Client: The target is an HPr domain-containing protein from a Planctomycetaceae bacterium: MEPLPSTMFVKQETVCRRIVVVNMENGLHLVPCSRIAQTASKFECAIQITKDDNTVDAKNIFDLMTLNAVNGASLTIQAKGDGAEQLVAALVNLFDTNFAEE

The starting minibinder is: GEDEDELELEESEDFLEFLEKQFERLDPRVRDALEDAVERDDDDDDDDAEERFIRIFREDNGNANEDTARQIIQLYKYKKKFQRRLEEED

Predicted complex (target, then binder):
Amino acid sequence: MEPLPSTMFVKQETVCRRIVVVNMENGLHLVPCSRIAQTASKFECAIQITKDDNTVDAKNIFDLMTLNAVNGASLTIQAKGDGAEQLVAALVNLFDTNFAEE
Amino acid sequence: GEDEDELELEESEDFLEFLEKQFERLDPRVRDALEDAVERDDDDDDDDAEERFIRIFREDNGNANEDTARQIIQLYKYKKKFQRRLEEED
């Protein structure tokens, strides 16, 4: 049995990636993490956040908190699938507003 | 607040349901330890229960630090207090 060439299994999914910076004195603590996970959970697409070498599921508050992102940290937001652009935009807006609301 | 840091979290039943689902993502062993740590909050002497939760949580989440585990305890306490407040407003 010969494996198929990898090019024959090219699965094209929408991938959206953005870099954001934490701009909050207390960093990405419990409140921002809950807002991120709640927002991400409204979408079916997969979404991850990476800090340095740590990548976590952005739909999980506890995983997000393990990033230990302090004020000034750079994070990569990456979503795959239908709605990825809308989801990433929603999360970027949270960071742009420093999780202020409502 | 001295009781706990005042958290600016959404105060809605939809958010409470979301939190319930989040805590269900925890390994049952981790969740049991968390409930024990929060249950002792009424006595103000919960260091041992919190310490046990921290160890168990870190076992399940290799990158976790102590501050992260403590914040998870605070989130669970918030959920409990919010549930209690909803029941008392009627």
């Amino acid at each position: 049995m010969e494996p198929l060439p990898s090019t024959m299994f090219v699965k094209q999914e929408t991938v959206c990636r953005r870099i954001v910076v934490v701009n909050m004195e207390n960093g990405l603590h419990l409140v921002p993490c809950s807002r991120i996970a709640q927002t991400a959970s409204k979408f079916e697409c997969a979404i991850q956040i990476t800090k340095d070498d740590n990548t976590v599921d952005a739909k999980n508050i506890f995983d997000l908190m393990t990033l230990n992102a302090v004020n000034g940290a750079s994070l990569t937001i990456q979503a795959k699938g239908d709605g990825a652009e809308q989801l990433v935009a929603a999360l970027v807006n949270l960071f742009d507003t420093n999780f202020a609301e409502e | 607040g001295e009781d706990e840091d005042e958290l600016e979290l959404e105060e809605s039943e939809d958010f409470l349901e979301f939190l319930e689902k989040q805590f269900e993502r925890l390994d049952p062993r981790v969740r049991d330890a968390l409930e024990d740590a929060v249950e002792r909050d009424d006595d103000d002497d919960d260091d041992d229960a919190e310490e046990r939760f921290i160890r168990i949580f870190r076992e399940d989440n290799g990158n976790a630090n102590e501050d992260t585990a403590r914040q998870i305890i605070q989130l669970y306490k918030y959920k409990k207090k919010f549930q209690r407040r909803l029941e008392e407003e009627d």

Consultant: Every structure and effect described here is predicted, with no measured binding data involved.

Client: Does the Phe18Tyr + Leu26Ala variant represent an improvement in binding to the target?

Consultant: No, a predicted regression. In the binder's first helix, Tyr18 gains hydrogen bonds to the backbone of target Lys59 and Ile61 but leaves Gln38. Binder Gln22 loses its bonds to those same residues, so the new hydroxyl seems merely to displace an existing partner. Ala26 also gives up leucine's contact with target Phe62. The starting design remains the template, the best so far.

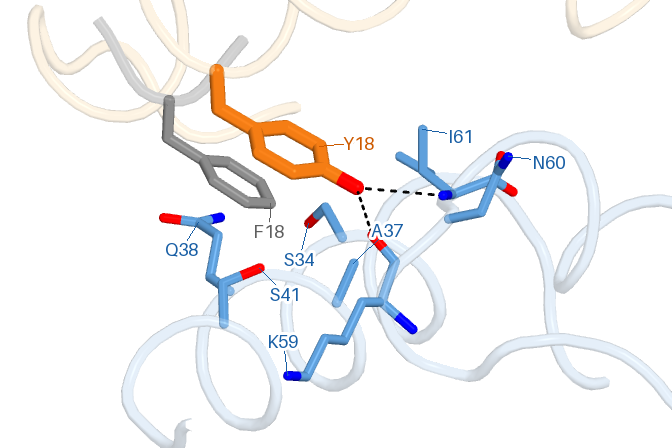
Phe18Tyr near target Gln38, Lys59 and Ile61, with the old side chain gray, the new one orange and target residues blue. These views use one predicted model apiece and draw its polar contacts as dashes; the description keeps to bonds found in a majority of the models.

Client: What happens to binding when the binder carries Leu7Asp + Glu8Leu + Leu26Asn?

Consultant: It is predicted to deteriorate. Leu8 gains packing against target Val31, but Asp7 abandons target Leu30 and Asn26 only grazes target Phe62. Two polar replacements facing greasy side chains probably cost more than one new contact repays.

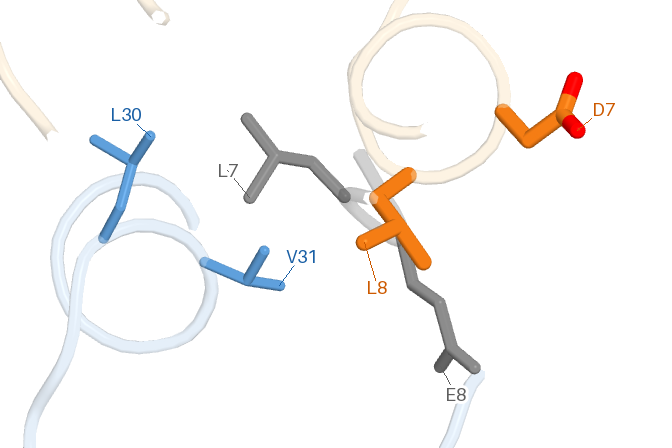
Glu8Leu and Leu7Asp beside target Leu30 and Val31.

Client: Can you tell me whether Glu10Asn + Phe18Tyr + Phe23Leu improves or worsens binding?

Consultant: Worsens it, in the model. Asn10 lacks glutamate's hydrogen bond to target Gln38, and Leu23 hardly reaches target Phe62. Tyr18 again takes over the backbone bonds from binder Gln22. New packing by binder Ile72 and Tyr76 apparently cannot compensate.

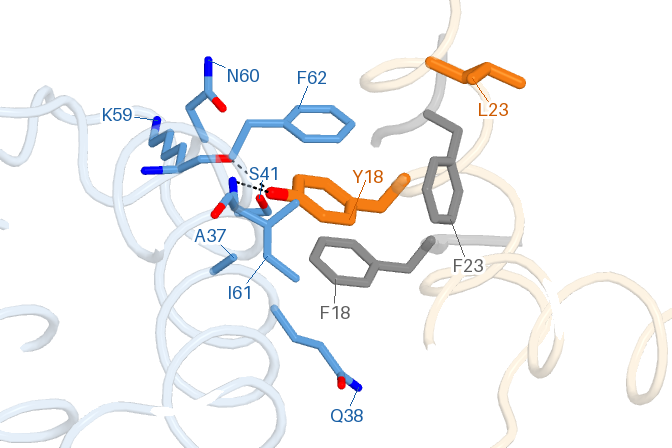
Phe18Tyr and Phe23Leu with target Lys59, Ile61 and Phe62.

Client: Is Phe15Ala + Phe23Tyr + Ala64Gln an improvement?

Consultant: No, a computed step backward. Phe15, in the first helix, lies against target Ser34 and Gln38, and alanine is too short to reach either. Binder Leu7 and Glu10 lose their contacts too. Tyr23 stays on target Phe62 and Gln64 makes no lasting contact, so I suspect the missing ring at 15 most.

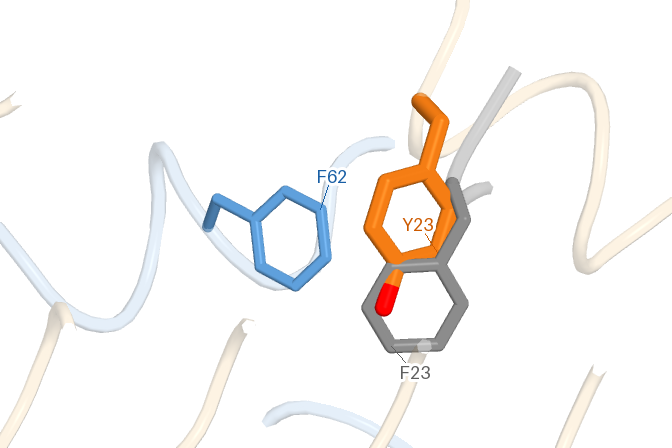
Phe23Tyr next to target Phe62.

Client: What happens with Asn63Lys + Ile72Val?

Consultant: Predicted binding stays level. In a binder loop, Lys63 turns a glancing contact into packing and a hydrogen bond with target Asn54, while its backbone bonds to target Asn68. The smaller Val72 still meets target Phe62. A gain and a loss may cancel, or both may matter little. The template is unchanged.

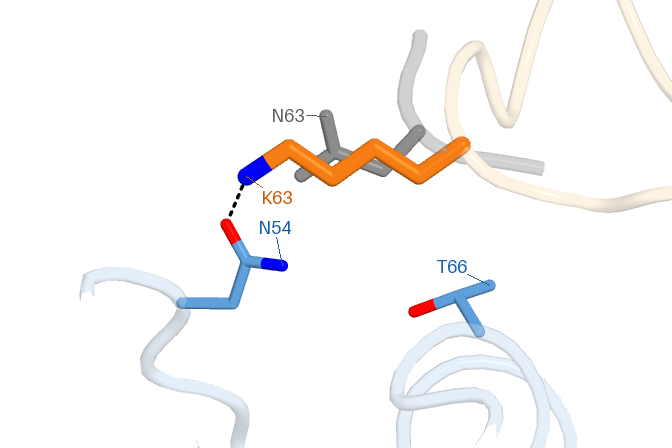
Asn63Lys near target Asn54 and Thr66.

Client: Does Gln22Ser + Phe23Tyr + Ile72Phe improve or worsen binding?

Consultant: The prediction is that it worsens it. Ser22 still touches target Phe62 but loses glutamine's packing against Ile61 and its bonds to the Lys59 and Ile61 backbone, presumably for lack of reach. Tyr23 keeps its contact and Phe72 adds target Met65, while binder Asn65 loses its bond to target Asn68. Extra hydrophobic contact does not rescue this combination.

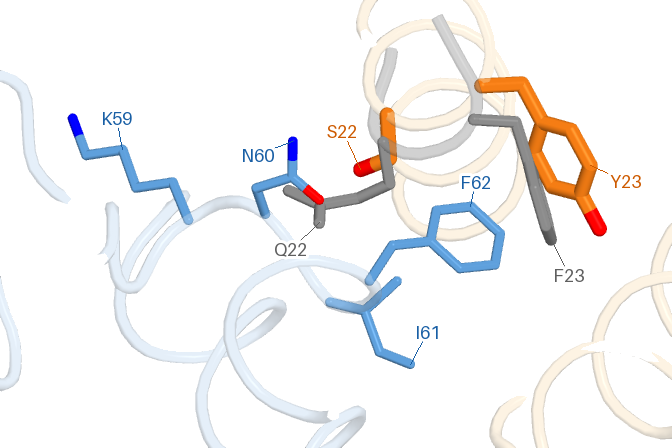
Gln22Ser and Phe23Tyr near target Lys59, Ile61 and Phe62, with the old binder laid onto the new pose.

Client: Does Phe23Ile + Gln71Val + Leu75Ile represent an improvement?

Consultant: No, the model shows a regression. All three keep their packing partners on the target: Phe62 for Ile23, Leu30 and Met65 for Val71, and Leu30 for Ile75. What disappears is the hydrogen bond from Gln71, in the binder's fourth helix, to the target's Leu30 backbone. That is a plausible cause, though these beta-branched replacements also suit helices less well.

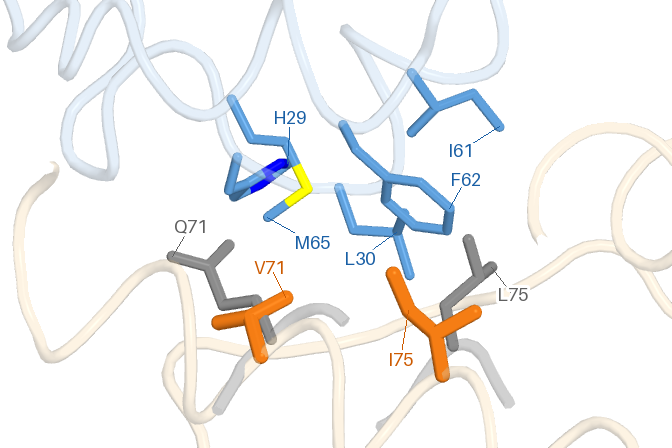
Gln71Val and Leu75Ile near target Leu30 and Met65.

Client: What happens when the binder carries Phe18Trp + Phe23His?

Consultant: Binding is expected to hold steady. Trp18 preserves the packing against target Ala37, Gln38 and Ile61 and adds a hydrogen bond to Ser41, so a larger ring seems to fit. His23 largely withdraws from target Phe62, while binder Tyr76 picks it up. Neither mutation is kept.

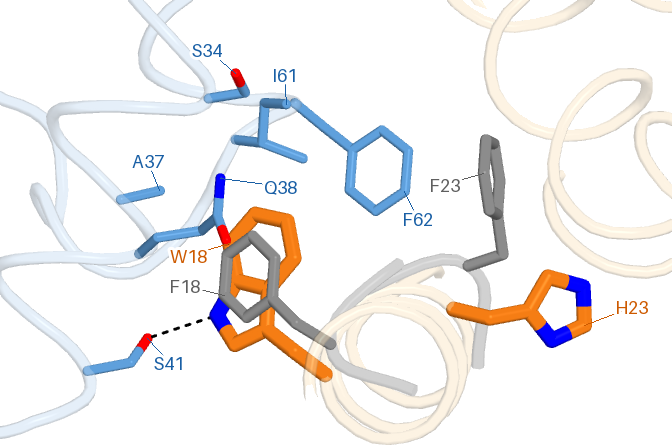
Phe18Trp and Phe23His with target Ala37, Gln38, Ser41, Ile61 and Phe62.

Client: Can you tell me whether Phe18Leu + Asn63Tyr + Ile72Leu helps or hurts?

Consultant: It hurts predicted binding. Leu18 retains target Ala37 but loses Gln38 and Ile61, which suggests that spanning this site takes a broad ring. Tyr63 settles against target Thr66 and Leu72 stays on target Phe62, while binder Leu7 slips off target Leu30.

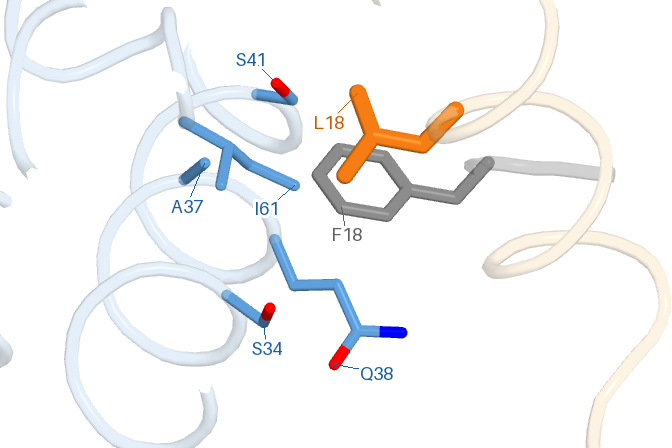
Phe18Leu near target Ala37, Gln38 and Ile61.

Client: Is Phe15Asn + Gln22Val + Leu26Asp an improvement?

Consultant: No, a large predicted regression, and the binder cannot be placed reliably. The replaced residues contact target Ser34, Gln38, Lys59, Ile61 and Phe62 in the template. Removing two hydrophobic side chains and glutamine's hydrogen bonds together probably strips away too much, but their shares cannot be separated.

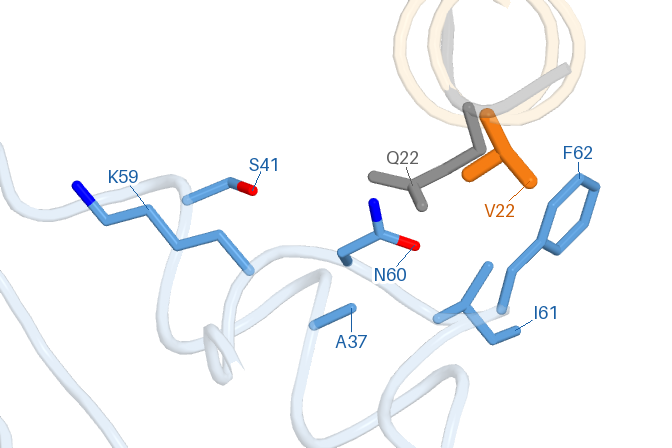
Gln22Val with target Lys59, Ile61 and Phe62.

Client: What happens with Leu7Phe + Leu19Val + Arg25Leu?

Consultant: Predicted binding improves, and this becomes the template. Phe7, in the binder's opening loop, covers target Val31 as well as Leu30. Leu25 trades arginine's salt bridge with target Asp57 for packing against Asn60, and Val19 makes no lasting contact. Binder Leu75 gains target Phe62, while binder Glu10 loses its bond to target Gln38. Broader packing may outweigh these polar links, which often contribute little when exposed to water.

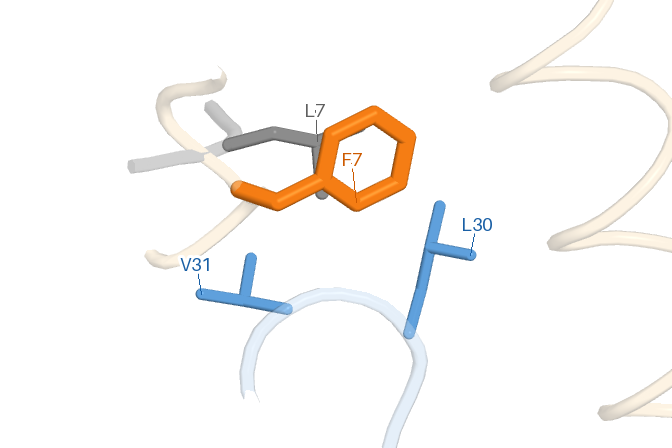
Leu7Phe beside target Leu30 and Val31.

Client: Does Glu10Ser + Phe18Tyr improve or worsen binding?

Consultant: Worsens it greatly, by the prediction. Phe18 in this template touches target Ala37, Gln38, Ser41 and Ile61, whereas Tyr18 keeps only Ala37. Binder Gln22 loses its bond to target Lys59, and binder Leu25 and Leu75 lose their recent gains. Ser10 gives up only a faint contact with target Gln38, so tyrosine is the likelier cause, consistent with its earlier showings.

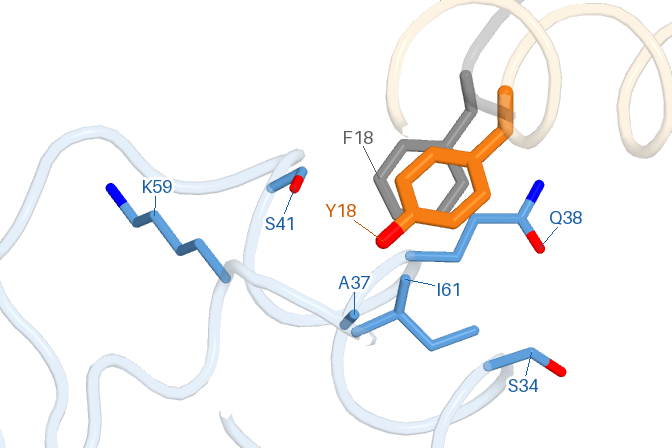
Phe18Tyr among target Ala37, Gln38, Ser41 and Ile61.

Client: Does Leu25Gly + Asn63Gly + Ile72Val represent an improvement?

Consultant: No, a modelled decline. Gly25 loses the packing against target Asn60 and may loosen the first helix. Gly63 keeps the bond to target Asn68, which needs only backbone, and Val72 still touches target Phe62. The added flexibility of two glycines could also carry a cost.

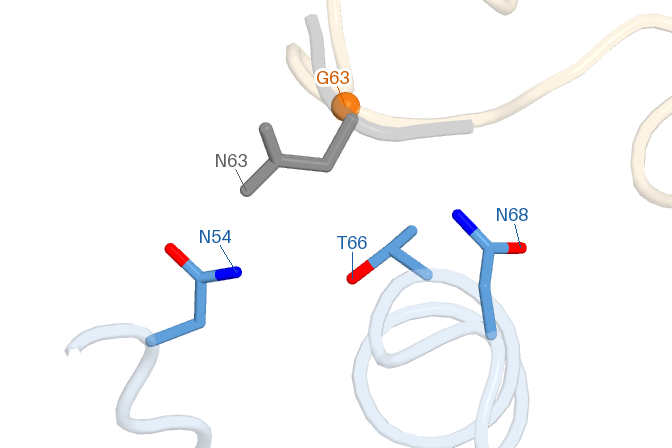
Asn63Gly near target Asn54, Thr66 and Asn68.

Client: What happens when the binder carries Phe23Trp + Asn65Glu + Gln71Leu?

Consultant: Binding is expected to weaken. Trp23, despite its size, only brushes target Phe62, and Glu65 loses the hydrogen bond to target Asn68. Like valine before it, Leu71 rests against target Leu30 and Met65 but has no polar group for the Leu30 backbone. Binder Phe15 also leaves target Ser34.

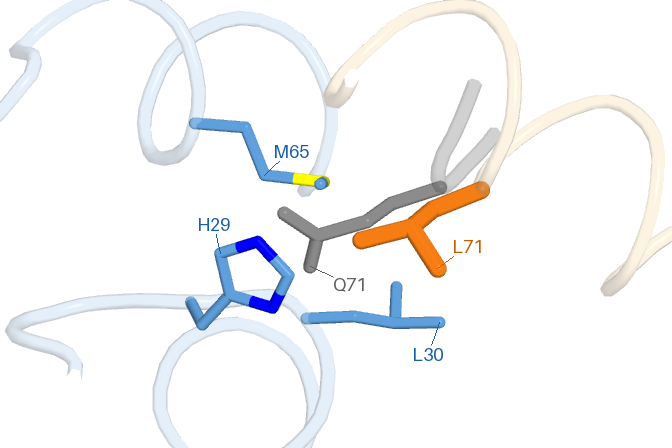
Gln71Leu beside target Leu30 and Met65.

Client: Can you tell me whether Asn61Phe + Asn63Arg + Asn65Thr improves or worsens binding?

Consultant: Improves it, in the model, so all three loop mutations enter the template. Binder Phe61 keeps asparagine's contact with target Thr66 and adds target Phe62. Arg63 retains the backbone bond to target Asn68, while Thr65 loses its own bond there and binder Leu75 leaves target Phe62. The new aromatic pairing is an appealing explanation, though it is not tested alone.

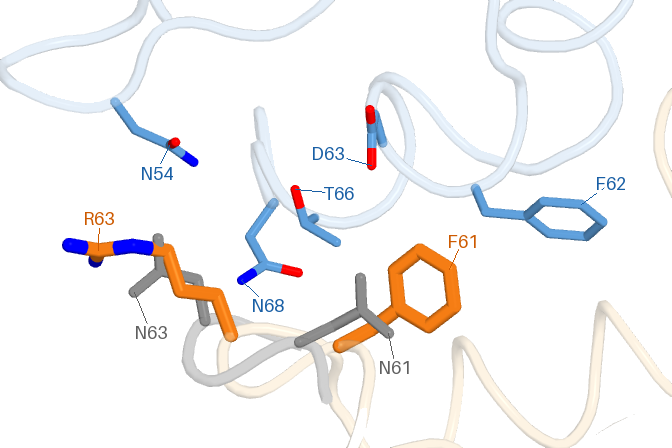
Asn63Arg and Asn61Phe with target Asn54, Phe62, Thr66 and Asn68.

Client: Is Phe18Glu + Gln71Arg an improvement?

Consultant: No, predicted binding falls sharply, and no dependable bound arrangement emerges. Glu18 puts a charge where a ring sits against target Ala37 and Ile61. Arg71 puts another where glutamine fits against target Leu30 and Met65. Burying either charge would probably be costly.

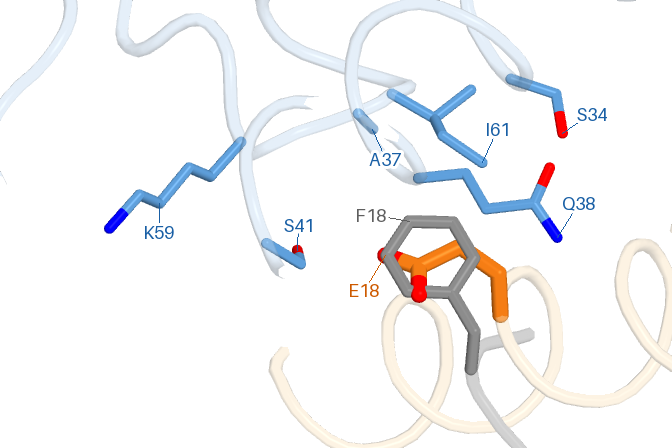
Phe18Glu near target Ala37, Gln38, Ser41 and Ile61.

Client: What happens with Glu2Pro + Gly62Pro?

Consultant: Computed binding improves, and both are kept. Neither loop position holds a contact with the target before or after, and binder Phe7 actually loses target Val31, so the contacts do not explain the gain. Pro62 might stiffen the loop between binder Phe61 and Arg63, but that is conjecture.

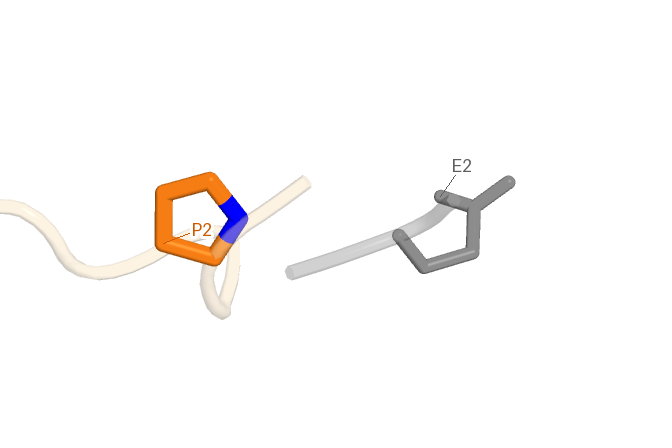
Glu2Pro, with the old binder laid onto the new pose and no target residue close enough to draw.

Client: Which design is best overall?

Consultant: That last template, which is predicted to bind far better than the start and has a confidently modelled interface. It carries Glu2Pro + Leu7Phe + Leu19Val + Arg25Leu + Asn61Phe + Gly62Pro + Asn63Arg + Asn65Thr.

Its sequence is: GPDEDEFELEESEDFLEFVEKQFELLDPRVRDALEDAVERDDDDDDDDAEERFIRIFREDFPRATEDTARQIIQLYKYKKKFQRRLEEED

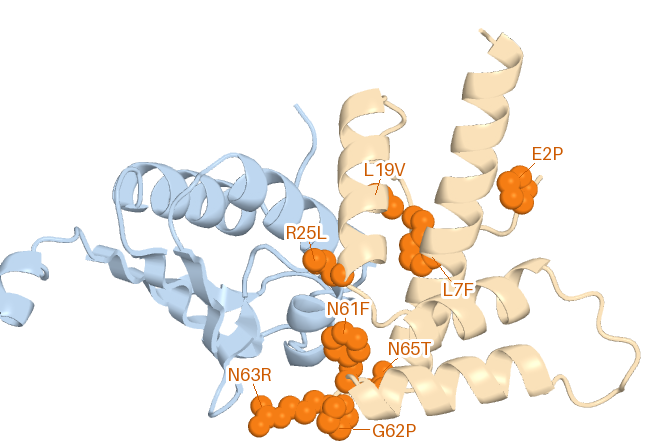
The final complex, with the target pale blue, the binder pale orange and side chains that differ from the start as orange spheres.

Client: What does this target want from a binder?

Consultant: The predictions favor hydrophobic cover around target Phe62, supplied by binder Phe23, Leu26, Phe57, Phe61 and Ile72, along with Gln22. On the neighboring target surface, binder Leu9 covers Val31, Leu75 covers Leu30, Thr68 meets Met65 and Phe15 meets Ser34. Binder position 18 wants a broad ring across target Ala37, Gln38, Ser41 and Ile61: phenylalanine, or possibly tryptophan.

They also favor two binder glutamines that combine packing with hydrogen bonds to the target's backbone, Gln22 at Lys59 and Ile61, and Gln71 at Leu30. At binder position 63, a long side chain such as arginine can bond to target Asn54, although the lysine variant brings no net gain.

The mutations to avoid are tyrosine, leucine or glutamate at binder position 18, small or polar residues at 15 and 26, and replacement of either glutamine. The starting side-chain links to target Gln38, Asp57 and Asn68 appear dispensable. Every step changes several residues together, so these preferences are inferences, firmest where the same pattern recurs.